Designing a minibinder against translation elongation factor IF5A

A surface that mixes charged side chains, exposed hydrophobic groups and an open strand edge asks a binder to satisfy several kinds of chemistry at once. That is the problem posed by this target, a translation elongation factor IF5A C-terminal domain-containing protein from Brassiceae. All structures here are predicted, and every change in binding is a model's judgment of them rather than a measurement.

The target sequence is: MTESSDAGASMASKIGNLRLASDIDINDHIDLSGKPCRVIDLYTKRGLCHLHTINILTGYFVRRIVPISTEFVIPDVSRDLYQLTGISYKDDSVTLLHHSGAYTRDDIFLPENENLRTMMVDGFNDDKRVIVGIVTSLGQDAVYAVDVYQTGSANDSDFVAKNVGF

The starting minibinder, 86 residues long, is: MTAGQRAVQENQDLLGSLPPSSLRELKGQFKDRFRAATASGDEGIQQALMREAKAEALRLKQRERNSDDDSPVEEEYPFSFDSDDQ

Predicted complex (target, then binder):
Amino acid sequence: MTESSDAGASMASKIGNLRLASDIDINDHIDLSGKPCRVIDLYTKRGLCHLHTINILTGYFVRRIVPISTEFVIPDVSRDLYQLTGISYKDDSVTLLHHSGAYTRDDIFLPENENLRTMMVDGFNDDKRVIVGIVTSLGQDAVYAVDVYQTGSANDSDFVAKNVGF
Amino acid sequence: MTAGQRAVQENQDLLGSLPPSSLRELKGQFKDRFRAATASGDEGIQQALMREAKAEALRLKQRERNSDDDSPVEEEYPFSFDSDDQ
């Protein structure tokens, strides 16, 4: 192994694991030019790997065609669930309670995805229980999923209204 | 991830396996029919139409895989089944 960085190593700088395009499977995550993407579909045709992915931070579809010899960086990805407890329209941000109940955070922006944004805002303003999925990768956090439950009073029954997941 | 989130993700993934031109084709075939099925209030009709749309999406996916067009492509586009910017 040579050092994967040309800068030399006075301080170990670690990009995630490298994998060949031929070793990538559906639902794996790969770093596409700084975008952590989940593989939706892939196939090889005439020596070229066709990749269909989704950017897990934005929900944008990302398509690439690359030689089968291409290597990809495998990013670290984690996902966790929170309950929406507040919205700051001034800051375009939200307050979230971790599903464990142990802590809150207020460092997450309302998502750019219109469906997720609308579900969070409408659900919260209608006093429904809004559960938010947060994905973390490449030093960034984003809302990737929203579930809305009918919990406005002691007599309400739960139901799943809508959600979108990346 | 909840069961509802998994179902949405699976449908989203199927659509993400299609290029924008195929998404427009699928929307053109089914938009008015979904509107009519929703207006009918008949869950059986809605479910049958959903199955038909998923079958067509799978056909379009296979058509893309069988295409002779291998021009290198780097595309990024938002998911938007309701987009009017065809």

The binder's first helix rests on target R38, I40 and F61, and its third helix meets target D41, Y43 and K45. An acidic loop then leads into a short strand, where binder V73, E75 and Y77 pair backbone to backbone with target I65, R63 and F61. Each variant is compared with the parent sequence, the best design up to that point.

Q12I+K61Y is a better predicted binder. In the first helix, isoleucine gives up glutamine's hydrogen bond to the backbone of target G165 but stays against target F61, a ring that plausibly suits a nonpolar neighbor. In the third helix, tyrosine trades a salt bridge with target D41 for a hydrogen bond. Neither replacement can be credited alone, and both carry forward.

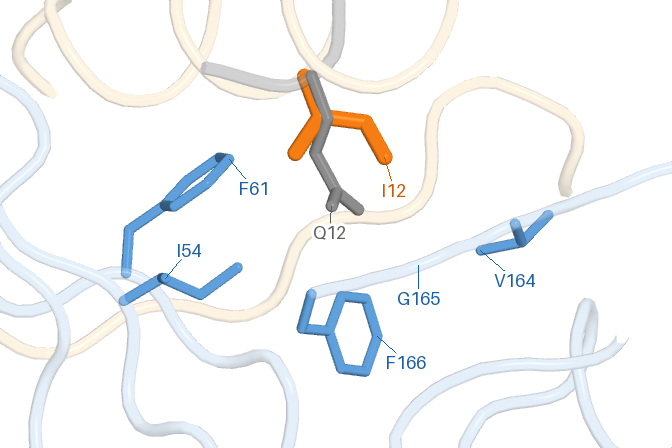
Q12I is shown near target I54, F61 and F166, with the old side chain gray, the new one orange and target residues blue. These views use one predicted model apiece and draw its polar contacts as dashes; the discussion ignores those that don't recur across predictions.

S71K+E74D ranks about level with the parent sequence, which stays. Binder loop position 71 only grazes target I65 as either serine or lysine. On the strand, the shorter aspartate still lies against target R64 and forms a salt bridge with it, so either acid seems acceptable.

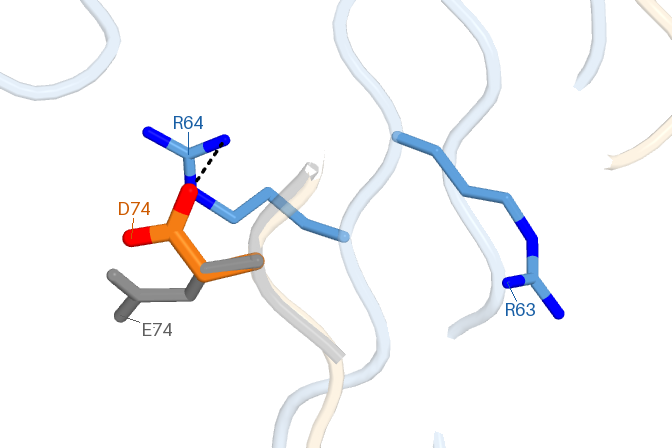
E74D is shown beside target R63 and R64.

E64T+D70L is expected to hurt and is dropped. Threonine in the third helix loses the salt bridge to target R63. Leucine in the loop touches target R46 and L48 but cannot reproduce aspartate's salt bridges to target K45 and R46. Binder V73 also loses its backbone bond to target I65, so weakened strand pairing may contribute.

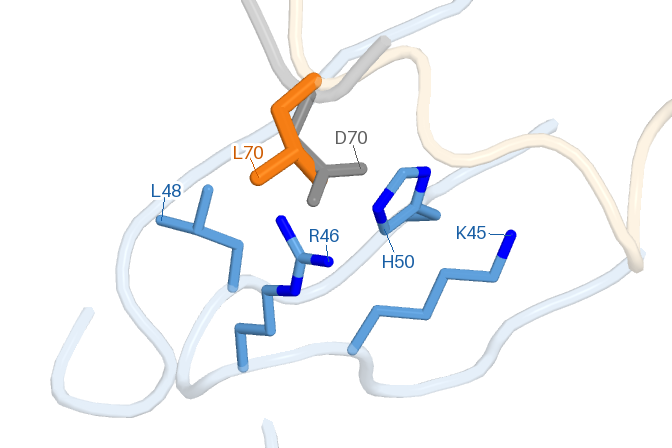
D70L is shown with target K45, R46, L48 and H50.

D13Y+E75S ranks far lower and is discarded. In the parent sequence, binder D13 in the first helix pairs with target R38, and binder E75 on the strand pairs with target R63. Removing both charges is a plausible cause, but the model cannot place this variant reliably, so its contacts are unknown.

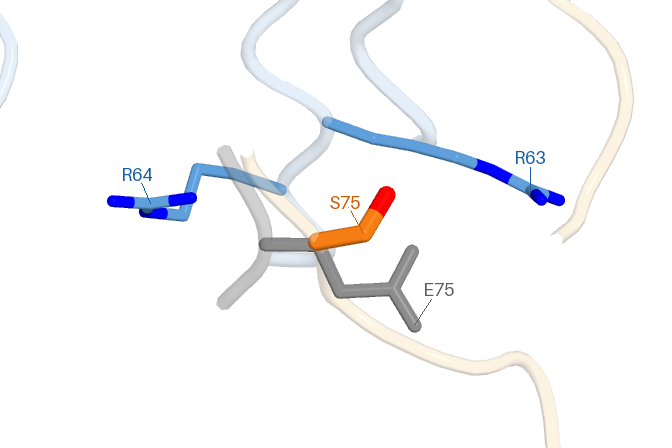
E75S is shown near target R63 and R64.

E64Y+P72L ranks higher and becomes the parent sequence. Tyrosine exchanges the salt bridge to target R63 for hydrogen bonds and packing with target H52 and R63. Just before the binder's strand, proline hardly reaches the target, whereas leucine lies on target V66 and P67. That added nonpolar contact may help, though the two effects are not separated.

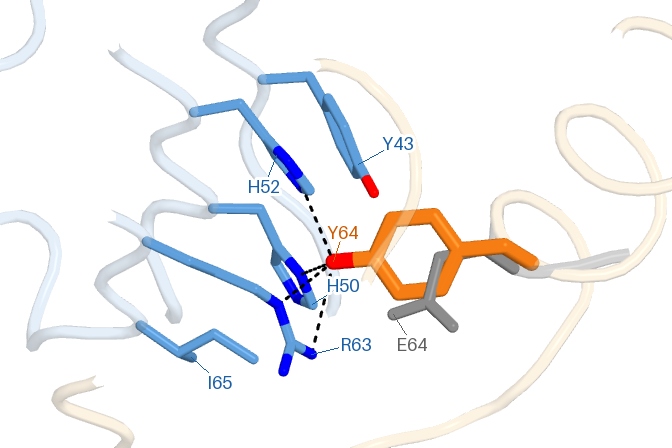
E64Y is shown among target Y43, H50, H52 and R63.

A7F+R35K is expected to help, and both replacements are kept. These positions, in the binder's first and second helices, make no lasting target contact before or after. Elsewhere, binder M1 and Q9 settle against target M119, and binder Q5 against target N115. The effect may be indirect, since no local contact explains it.

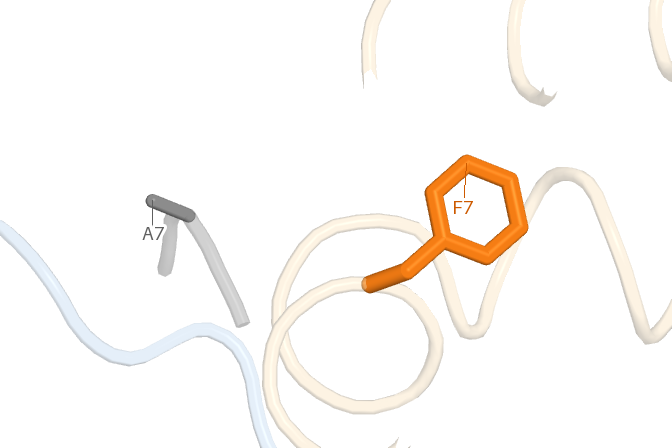
A7F is shown with the old binder laid onto the new pose and no target residue close enough to draw.

With Q5H+Y61N, predicted binding is essentially unchanged, and neither is kept. Histidine in the first helix rests on target N115 and T118, without the earlier backbone hydrogen bond. Asparagine lets go of target D41, but binder R65 gains a salt bridge to that residue, perhaps compensating.

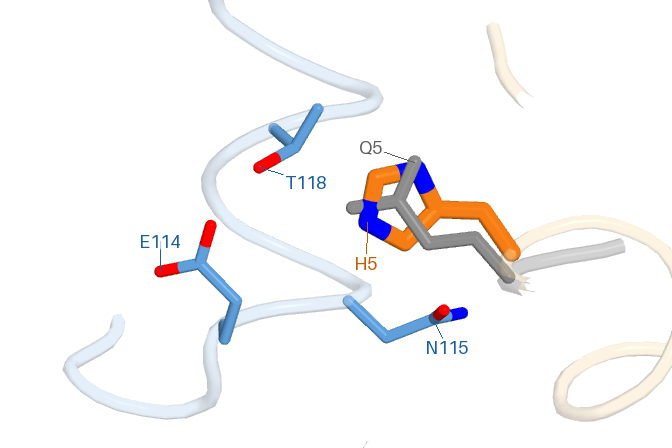
Q5H is shown beside target E114, N115 and T118.

D70E+F79W makes no clear difference, so the parent sequence stands. Glutamate loses the salt bridge that binder D70 now makes to target R63. Just past the strand, tryptophan contacts target F61 more fully than phenylalanine does. These changes may cancel, or both may matter little.

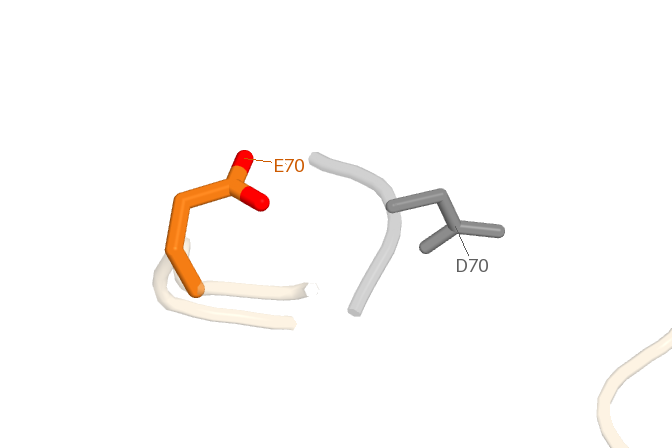
D70E is shown with the old binder overlaid on the new pose and no target residue within drawing range.

L58E+P78G gives a better predicted binder and carries forward. Position 58 in the binder's third helix has no stable target contact either way, and glycine gives up most of proline's contact with target Y60. Meanwhile, binder Y64 and E75 gain packing against target R63, and binder L72 against target V66. Glycine's flexibility might let the strand settle, but its role is not isolated.

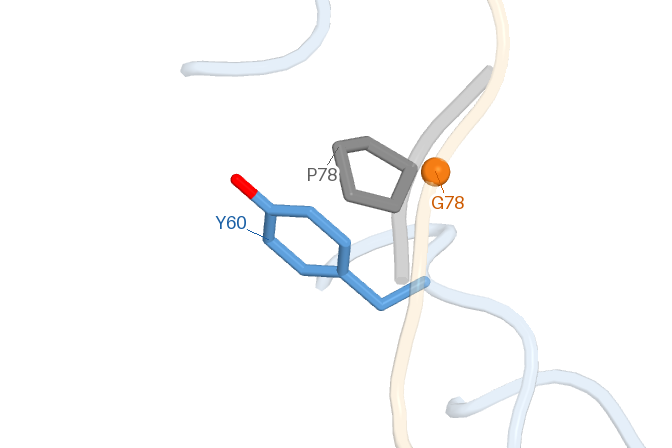
P78G is shown next to target Y60.

Y64H+D70W ranks about the same and is not adopted. Histidine keeps a hydrogen bond and packing with target H52, while bonding to target Y43 in place of R63. Tryptophan lies against target R46 where aspartate forms a salt bridge, suggesting that this loop charge is replaceable.

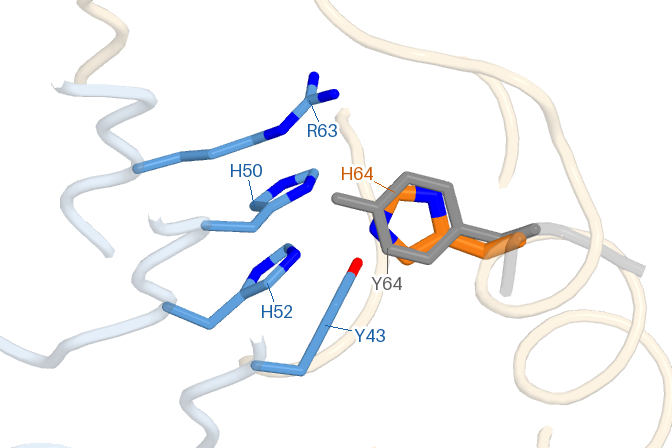
Y64H is shown with target Y43, H50, H52 and R63.

V8S+P19V is a far poorer predicted binder and is set aside. In the loop after the first helix, valine contacts target R63 just as proline does, while binder position 8 only brushes the target in either form. However, binder M1 leaves target M119, and binder Q5 loses its hydrogen bonds to target N115. The first helix may be seated less well, though the contacts do not fully explain so large a drop.

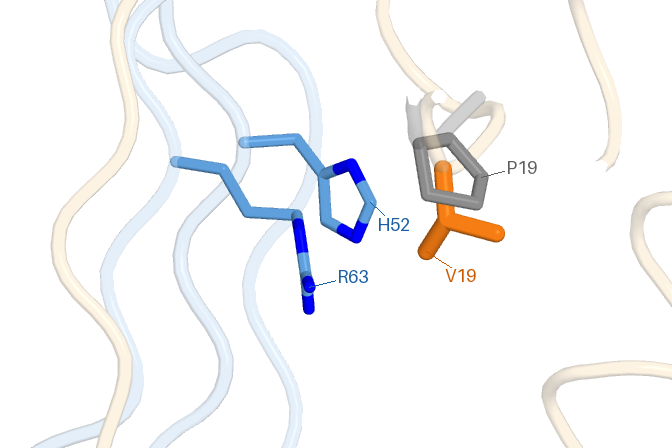
P19V is shown near target H52 and R63.

Y61R+E74D leaves the ranking much as it is, and the parent sequence remains. Arginine does not keep tyrosine's hold on target D41, but binder R65 again picks up a salt bridge there. Aspartate preserves the strand's packing and charge pairing with target R64.

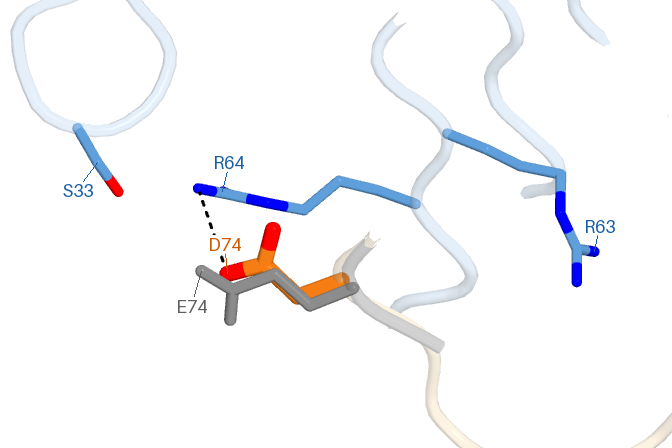
E74D is shown with target S33, R63 and R64.

V73W+F79V ranks lower and is not kept. Tryptophan lies against target H52 and R63, losing valine's packing and backbone bond with target I65. The new valine at binder position 79 touches target F61, but binder L15 and L23 come away from that ring. A bulky side chain may disturb the strand pairing, although either replacement could contribute.

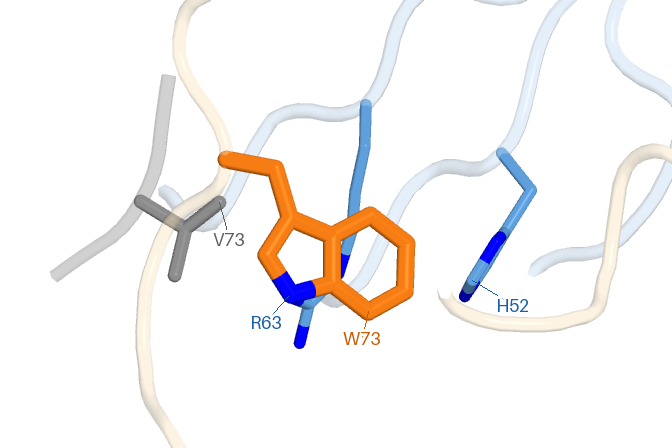
V73W is shown near target H52 and R63, with the old binder laid onto the new pose.

A55R+V73L is predicted to be roughly neutral and is left behind. Position 55 in the binder's third helix has no consistent target partner before or after. Leucine retains valine's packing on target R63 and I65 and the backbone bond to the latter, so a modestly larger aliphatic group appears to fit.

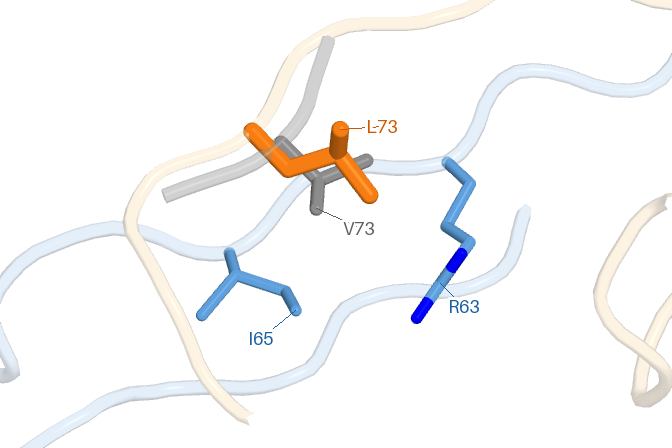
V73L is shown beside target R63 and I65.

G16S+P20Q is expected to hurt, so the parent sequence stays. Serine in the first helix keeps the backbone hydrogen bond to target H52 and adds contact with target F61. Glutamine at the start of the second helix loses proline's faint touch on target R63. These contacts explain little, but glycine and proline may help shape the turn between the helices.

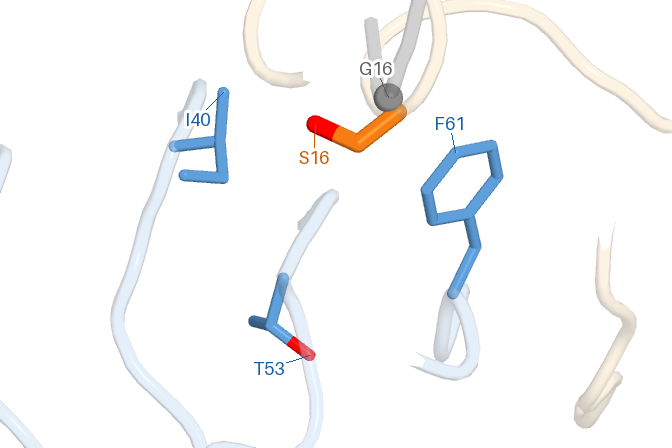
G16S is shown with target I40, T53 and F61.

R65Y+V73M ranks far lower and is discarded. In the parent sequence, binder R65 in the third helix lies on target Y43 and makes a backbone hydrogen bond to target K45, while binder V73 pairs with target I65. The variant has no trustworthy predicted placement, so the loss cannot be traced to either site.

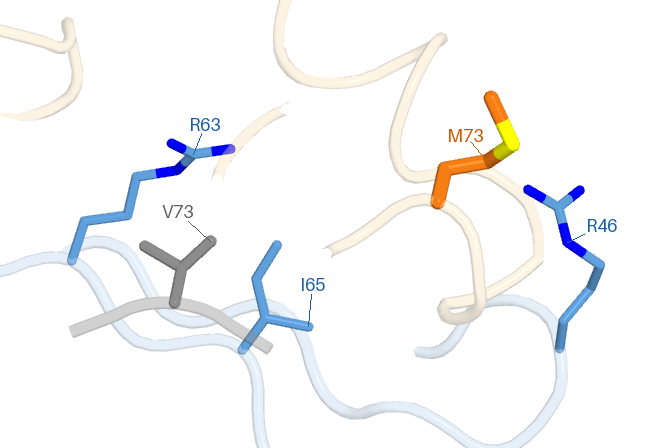
V73M is shown near target R46, R63 and I65, with the variant laid onto the earlier design's pose.

Q9N+Y64A comes out about even and is not carried forward. Position 9 in the binder's first helix only skims target N115, L116 and M119 with either amide. Alanine removes tyrosine's hydrogen bonds and packing with target H52 and R63. That this costs so little suggests that a well-connected side chain need not be essential.

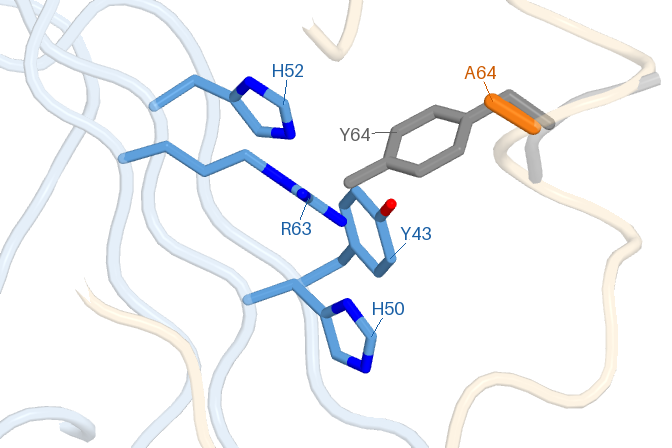
Y64A is shown among target Y43, H50, H52 and R63.

S71I+E76I is a poorer predicted binder and is dropped. The binder shifts on the target, bringing its previously peripheral position 71 against target H52 and R63. Binder I76 loses glutamate's salt bridge to target K35 and packing on target Y60 and V62, pairing instead with the backbone of target F61. The strand appears to slip out of its original register.

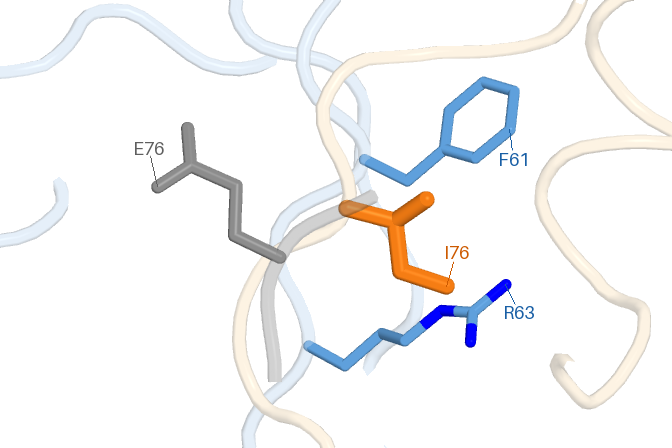
E76I is shown near target F61 and R63, with the old binder laid onto the new pose.

The best design overall carries A7F+Q12I+R35K+L58E+K61Y+E64Y+P72L+P78G. It ranks far higher than the starting design, and its interface is predicted with confidence.

Its sequence is: MTAGQRFVQENIDLLGSLPPSSLRELKGQFKDRFKAATASGDEGIQQALMREAKAEAERLYQRYRNSDDDSLVEEEYGFSFDSDDQ

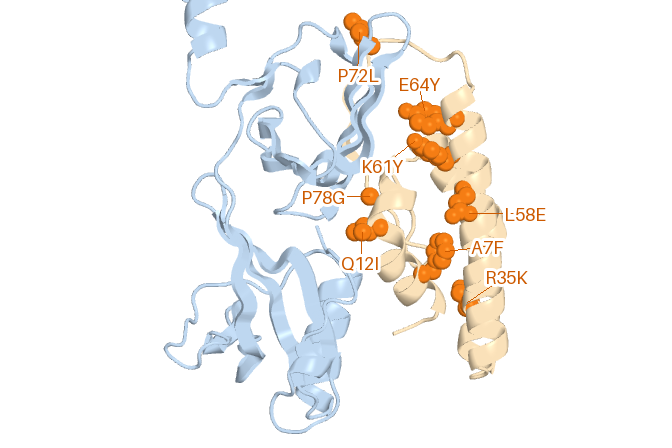
The final complex is shown with the target pale blue, the binder pale orange and side chains that differ from the start as orange spheres.

The predictions favor a binder that pairs a strand with target F61, R63 and I65 through its own positions 77, 75 and 73, with valine or leucine at 73. They also favor nonpolar cover for the target's hydrophobic patches: binder I12, L15 and L23 gather around target F61, and binder L72 rests on target V66. Acids meet the surrounding positive charges, with binder D13, E74, E75 and E76 facing target R38, R64, R63 and K35 respectively. Aspartate serves about as well at binder position 74, and binder positions 61, 64 and 70 each tolerate several side chains.

Because the replacements come in pairs, the warnings do too. The predictions disfavor removing the acids at binder positions 13 and 75 together, and they disfavor the pairs that disturb strand pairing: E64T+D70L, V73W+F79V and S71I+E76I. They also favor keeping binder R65 with V73, V8 with P19, and G16 with P20, even though some of these residues make little direct contact with the target.